# Fitting a minibinder to a helical surface on an Acinetobacter protein

A surface that mixes oily side chains with charged ones sets a binder two tasks: it must cover the hydrocarbon closely, and it must leave each nearby charge either a partner or access to water. The site here, on a putative peptidoglycan-binding domain-containing protein from Acinetobacter, is such a surface. Its helices carry leucines and aromatic rings alongside lysine, arginine and glutamate.

The target sequence: MNTISSAVAEELLDTGVNCGINFAKPLLQRALNLLNNQGKAGWPDLAVDGIYGSATLNALKTFLTKRGKEGEKVLVRVLNIMQGQRYIEICERNPTQEQFFYGWIANRIG

The starting minibinder, 67 residues long: SLSDKEIDRKLKKLVRRLKREAKTEEDVFRIVDKALEENEGYPVLRILIAVVEMGFPLAIAQREANQ

Computed backbone of the complex, before any changes:
């Protein structure tokens, strides 16, 4: 039974923040794939589909068990890097968003 | 450790609070920081809170651009 990823997806879709949350959900799977050392770290590559099933949650739990508090910080930093790249892309495609860029970087990255 | 059901309930509560109370990105940071503080010791939940946070600045920026 995988209640957490299904419920999280349903809540986020029901709340109308789809563009941001739908962008964010696959990034965890990408980060865990990057951190699995070609699977040697204890979990296989995940499907990057934004659906948090048991494979995704087990990979996250395994990573955190193996790497502890430092691992948590590293994973957040990987997500922050991906977030920063997204802000760059948004602003390069729509310059009116540049009014937010400094604040996004200053407050969200690092 | 929290059960999956408890994690889900806490994430839903956070999302609802953000939608109701966050008017600026500063509000998002403040609300998320409080949620992280309240859940020290639950690293799975804390990572999922970070994922929720990543989604809200884009939504706020989109909302402001449409005003």
């Amino acid at each position: 039974m995988n209640t957490i990823s299904s419920a999280v997806a349903e809540e986020l879709l029901d709340t109308g923040v789809n563009c941001g949350i739908n962008f964010a959900k696959p990034l965890l799977q990408r980060a865990l794939n990057l951190l699995n050392n070609q699977g040697k770290a204890g979990w296989p590559d995940l499907a990057v589909d934004g659906i948090y099933g048991s494979a995704t949650l087990n990979a996250l739990k395994t990573f955190l068990t193996k790497r502890g508090k430092e691992g948590e910080k590293v994973l957040v930093r990987v997500l922050n890097i991906m977030q920063g790249q997204r802000y760059i892309e948004i602003c390069e495609r729509n310059p009116t968003q540049e009014q937010f860029f400094y604040g996004w970087i200053a407050n969200r990255i690092g | 450790s929290l059960s999956d059901k408890e994690i889900d309930r806490k994430l839903k509560k956070l999302v609802r609070r953000l939608k109701r109370e966050a008017k600026t990105e500063e509000d998002v940071f403040r609300i998320v920081d409080k949620a992280l503080e309240e859940n020290e010791g639950y690293p799975v939940l804390r990572i999922l809170i970070a994922v929720v946070e990543m989604g809200f600045p884009l939504a706020i920026a989109q909302r402001e651009a449409n005003q």

All structures and binding outcomes here are computational estimates, and none has been measured. Each mutant makes one or more substitutions in the incumbent, the best binder so far, and is compared with it.

## Helix 3 and the target's leucines

The first mutant is D4->Q + M54->Y. In binder helix 1, D4 touches target I4 and forms a salt bridge with target K61, while M54, in helix 3, rests against target L27, L79 and Q83. The pair is predicted to diminish binding sharply, and no reliable bound arrangement emerges. A rigid tyrosine ring may not fit where flexible methionine does, but removing the aspartate's charge could also matter.

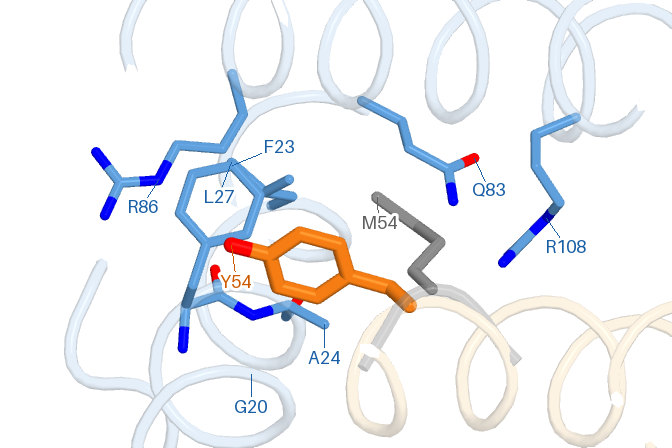
M54->Y is overlaid on the earlier pose near target L27, Q83 and R86, with the old side chain gray, the new one orange and target residues blue. Here and below, any dashes link polar atoms that lie close in one sampled model; some don't hold up in repeat predictions, and the text doesn't count them.

Next comes F29->G + I47->L. F29, in binder helix 2, lies against target N107 and R108, and binder I47 sits among target L60, L64, E72 and L75. This mutant scores far below the starting design and cannot be placed with confidence. Glycine removes an aromatic surface and tends to loosen helices, while leucine branches differently from isoleucine, so either could be responsible.

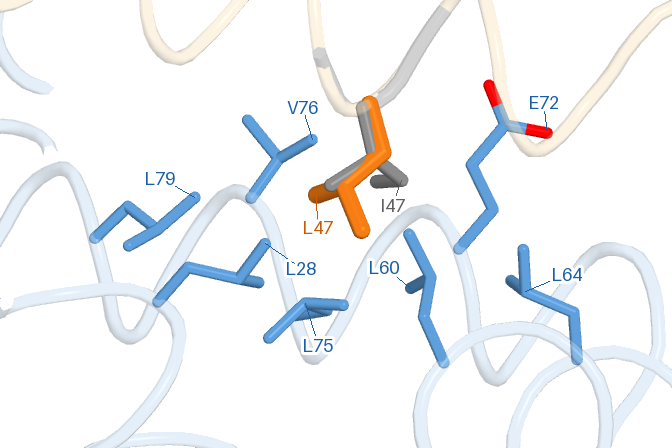
I47->L is overlaid on the earlier pose among target L28, L60, L64 and L75.

A50->R changes a helix 3 alanine that has no consistent contact with the target. The substitution is expected to enhance affinity, and this mutant becomes the incumbent. R50 reaches target V76, although its positive charge lies near target R108. Elsewhere, binder D33 gains a salt bridge to that same arginine, binder F29 meets target W104, and a backbone hydrogen bond links binder M54 with target Q83. Some contacts lapse, including binder E25's hydrogen bond to target W104. The added packing and salt bridge plausibly outweigh the repulsion.

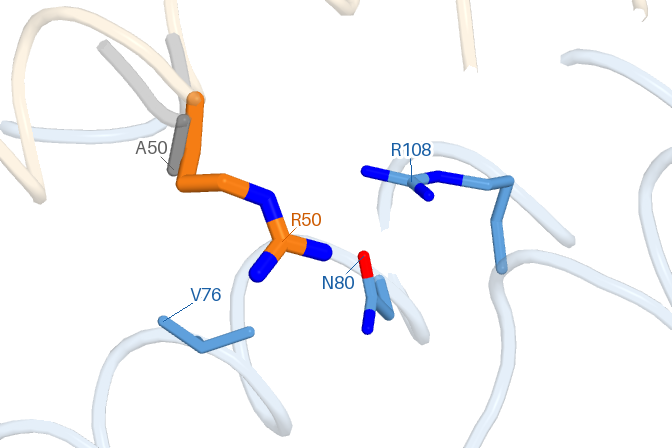
A50->R is shown with target V76, N80 and R108.

## Along helix 3 to the aromatic patch

V44->T + A61->M alters both ends of helix 3. V44 touches target K61 and L64, and A61 touches target F100. Together they are predicted to boost binding, so both join R50 in the incumbent. T44 lies against target L60 and K61. M61 extends across target Y87, I90, Q97 and F100, with a backbone hydrogen bond to Q97. Methionine may fill space that alanine leaves empty, though its contribution cannot be separated from threonine's.

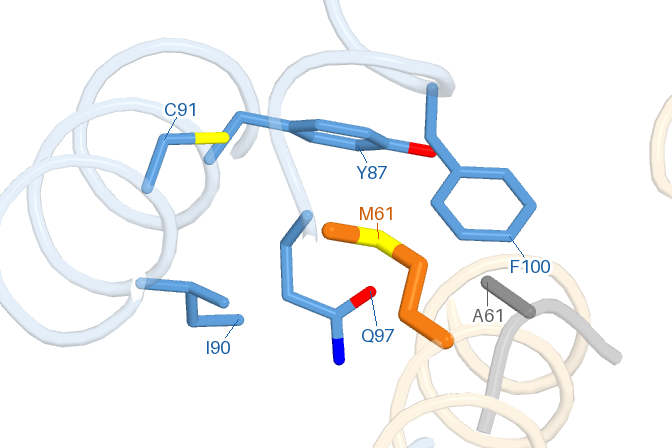
A61->M is shown with target Y87, I90, Q97 and F100.

E53->G + M61->L replaces that methionine along with a glutamate that leans on target R108 and pairs with its charge. The mutant scores below the incumbent. G53 makes no lasting contact, and L61 touches target F100 and W104 without methionine's reach to Y87, I90 and Q97. The missing salt bridge, a more flexible helix and the altered packing are all possible causes.

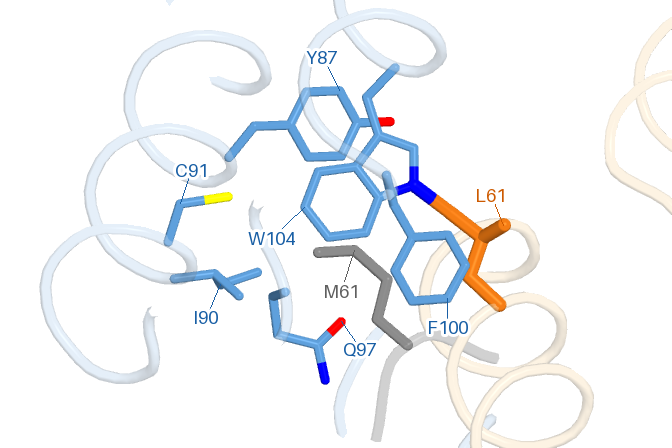
M61->L is shown with target Y87, I90, F100 and W104.

L58->Y puts an aromatic ring on helix 3, where leucine rests against target R86. It is expected to reduce affinity. The tyrosine contacts target I90 instead, which suggests that, with these binder neighbours, the ring gives up one contact without finding a better one.

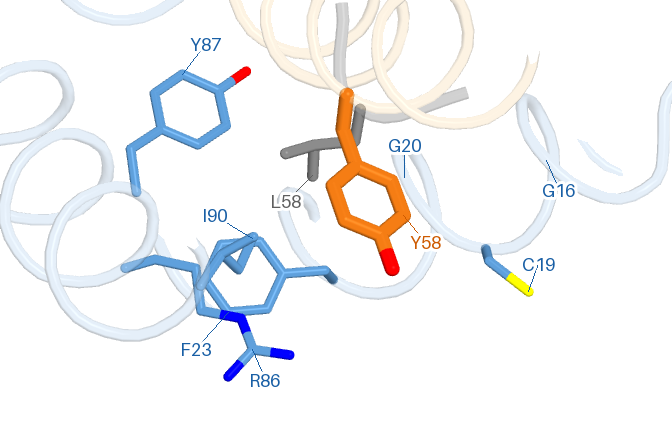
L58->Y is shown with target F23, R86, Y87 and I90.

In T44->S + L58->N, the same leucine changes along with the threonine that touches target L60 and K61. The prediction is diminished binding. S44 retains only target L60, and N58 merely grazes target Y87 and I90. Binder M54 and A59 also lose contact with target A24 and G16, respectively. Both substitutions remove hydrocarbon, so thinner packing is a reasonable explanation.

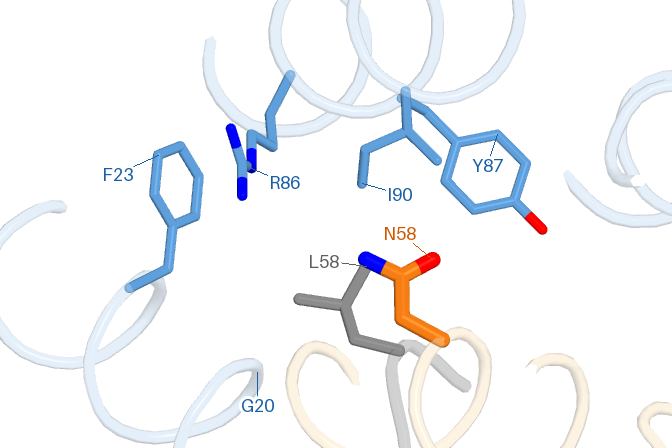
L58->N is shown with target R86, Y87 and I90.

V51->L lengthens a helix 3 side chain that sits against target A24, K25 and L28. Affinity is expected to be greatly reduced, and the model finds no dependable complex. Both residues are hydrophobic, so the likely problem is shape: this spot may have room for valine and little more.

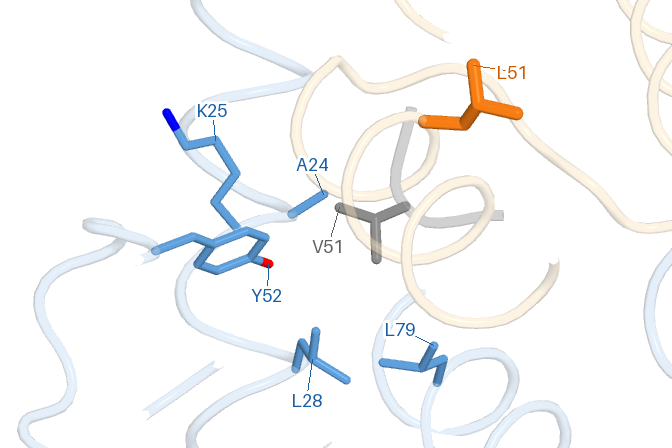
V51->L is overlaid on the earlier pose beside target A24, K25 and L28.

P57->I + L58->Y revisits the leucine next to target R86 and also replaces a proline that only brushes target Q83 and Y87. The mutant scores about level with the incumbent, which stays. I57 remains at the fringe, but Y58 now meets target G20, F23 and R86, while binder A59 loses target G16 and binder M61 loses target F100. Since tyrosine alone fares worse, I57 appears to offset its cost, perhaps because a helix without proline presents the ring differently.

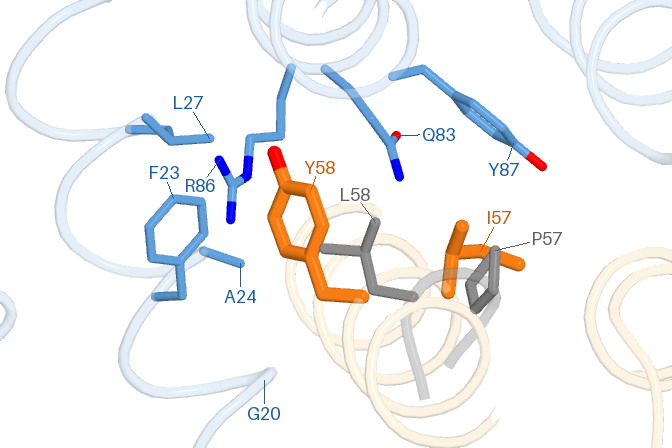
P57->I + L58->Y is shown with target G20, F23, Q83, R86 and Y87.

Three helix 3 positions change in E53->Q + A59->E + A65->L. E53 pairs with target R108, A59 lies against target G16 and V17, and A65 skims target N94 and Q97. This combination is predicted to diminish binding severely, leaving no trustworthy pose. Neutralizing E53 or forcing a charge into alanine's small space could explain it, and the new leucine cannot be excluded.

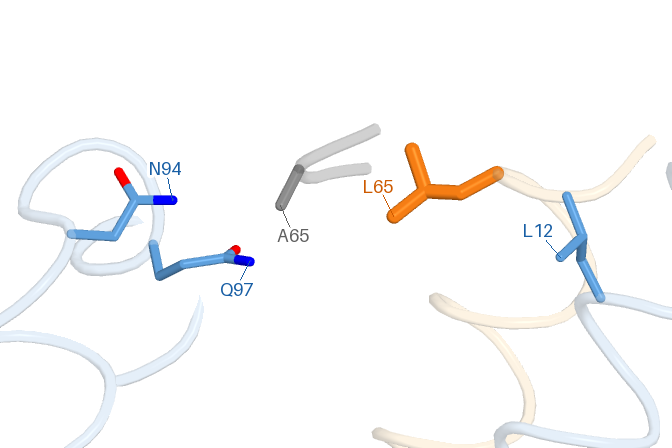
A65->L is overlaid on the earlier pose near target L12, N94 and Q97.

## Helices 2 and 3 around the target's arginines

E25->M changes a helix 2 glutamate that hydrogen-bonds to target Y87 and touches target F100. Predicted binding is essentially unchanged, and the incumbent is kept. M25 still contacts F100, while binder L58 trades target R86 for G20. The hydrogen bond seems dispensable here, or else methionine's packing compensates for it.

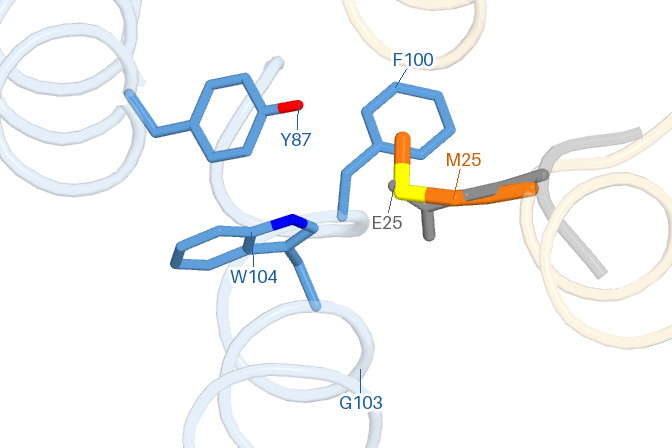
E25->M is shown with target Y87, F100 and W104.

E53->P acts solely on the helix 3 glutamate paired with target R108. It scores far below the incumbent. The binder shifts on the target, P53 has no stable partner, and contacts vanish between binder E25 and target F100 and between binder V51 and target K25. Proline removes both the charge and a backbone hydrogen-bond donor, so a distorted helix may compound the lost salt bridge.

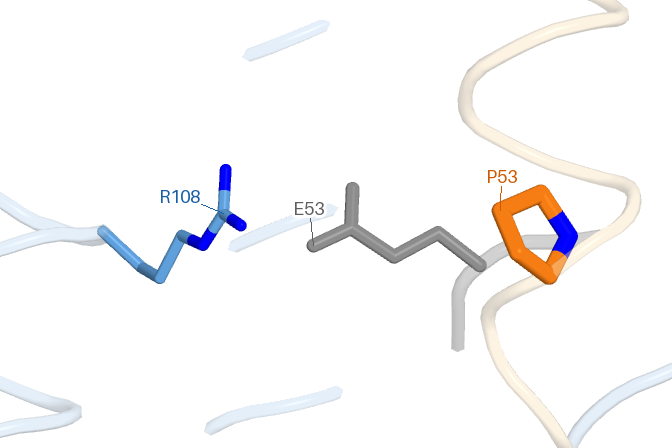
E53->P is shown with target R108.

Binder D33 forms its own salt bridge to target R108 from helix 2, and D33->Q swaps it for a longer, neutral amide. A large reduction in affinity is expected. With no convincing complex to inspect, the cause is uncertain, but glutamine changes both the charge and the reach of the arginine's partner.

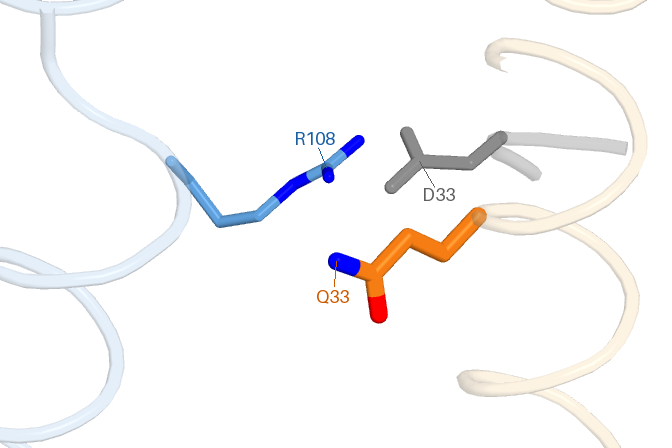
D33->Q is overlaid on the earlier pose beside target R108.

V32->D places an acid one position earlier in helix 2, where valine makes only glancing contact with target R108. The mutant is predicted to diminish binding greatly, and its placement is unreliable. So faint a contact does not explain the result. Valine may instead support the binder's own fold, where a charge would be costly.

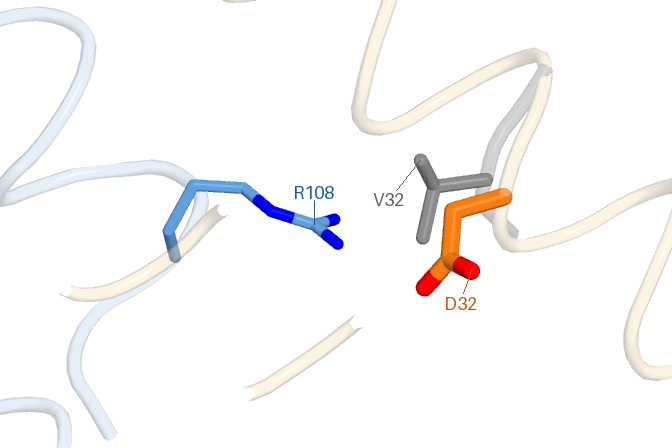
V32->D is overlaid on the earlier pose near target R108.

M54->I + P57->I + L58->Y reworks the middle of helix 3. M54 touches target A24 and Q83, with a backbone hydrogen bond to the latter; P57 brushes target Q83 and Y87; and L58 rests on target R86. The trio is expected to enhance affinity and becomes the incumbent. I54 contacts target F23, A24 and Q83, while I57 stays peripheral. Y58 spreads over target G20, F23, R86 and I90 and hydrogen-bonds to R86. Binder E25 also gains packing against target Y87, though binder M61 loses target F100.

Only M54->I separates this mutant from the earlier P57->I + L58->Y, so it makes the difference in this setting. The compact isoleucine may let the tyrosine, one helical turn away, settle more fully.

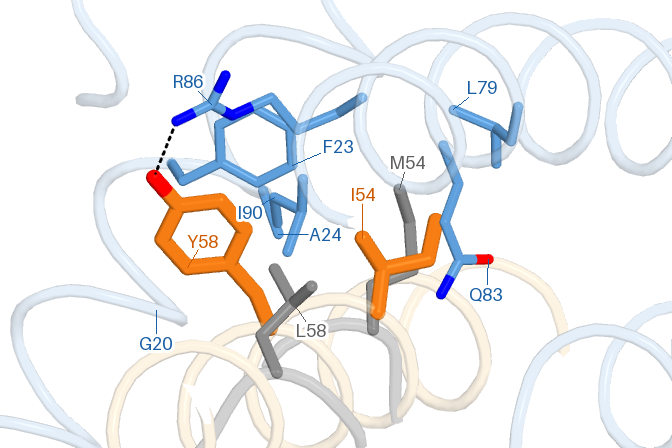
M54->I and L58->Y are shown with target F23, A24, Q83, R86 and I90.

D33->E keeps the negative charge that pairs with target R108 and adds one methylene to the side chain. It scores far below the new incumbent, with no well-defined complex. Taken with D33->Q, this suggests that charge alone is insufficient and that aspartate's short reach matters.

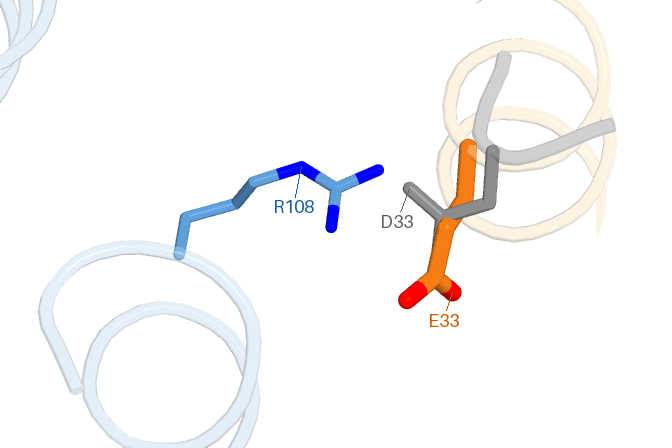
D33->E is overlaid on the earlier pose beside target R108.

## The whole interface

The best design carries V44->T + A50->R + M54->I + P57->I + L58->Y + A61->M. It scores far above the starting binder, and its interface is predicted with confidence.

Its sequence: SLSDKEIDRKLKKLVRRLKREAKTEEDVFRIVDKALEENEGYPTLRILIRVVEIGFIYAIMQREANQ

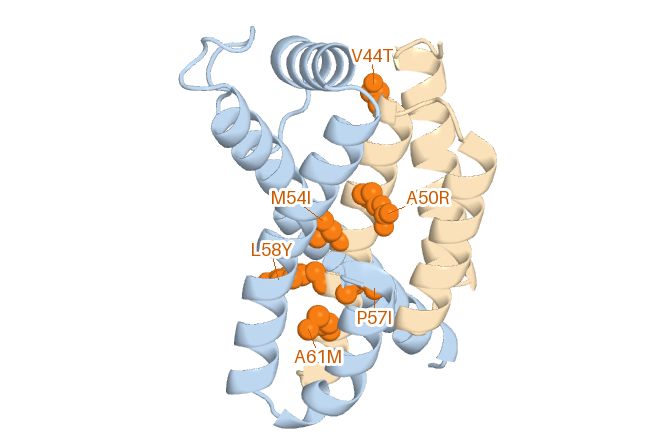
The whole final complex shows the target in pale blue and the binder in pale orange, with side chains that differ from the start as orange spheres.

The predictions favor a largely hydrophobic face on binder helix 3, with each side chain sized to its site. Binder I47 and L48 cover the target's leucine-rich patch, flanked by T44, and R50 reaches target V76. Binder position 51 prefers valine to leucine. Farther along, I54, I57 and Y58 are favored as a set, with the tyrosine against target F23 and R86. Binder M61 reaches target Y87 and I90, although its predicted benefit is seen only together with T44.

Around that face, the favored design pairs acids with target R108: a short aspartate at binder position 33 and a glutamate at 53, with binder F29 lying alongside. It also keeps salt bridges from binder D4 to target K61 and from binder R46 to target E72, neither tested alone. Binder position 25 tolerates glutamate or methionine. In the binder, the predictions argue against lengthening residues 33 or 51, placing aspartate at 32 or proline at 53, and introducing Y58 without its accompanying substitutions.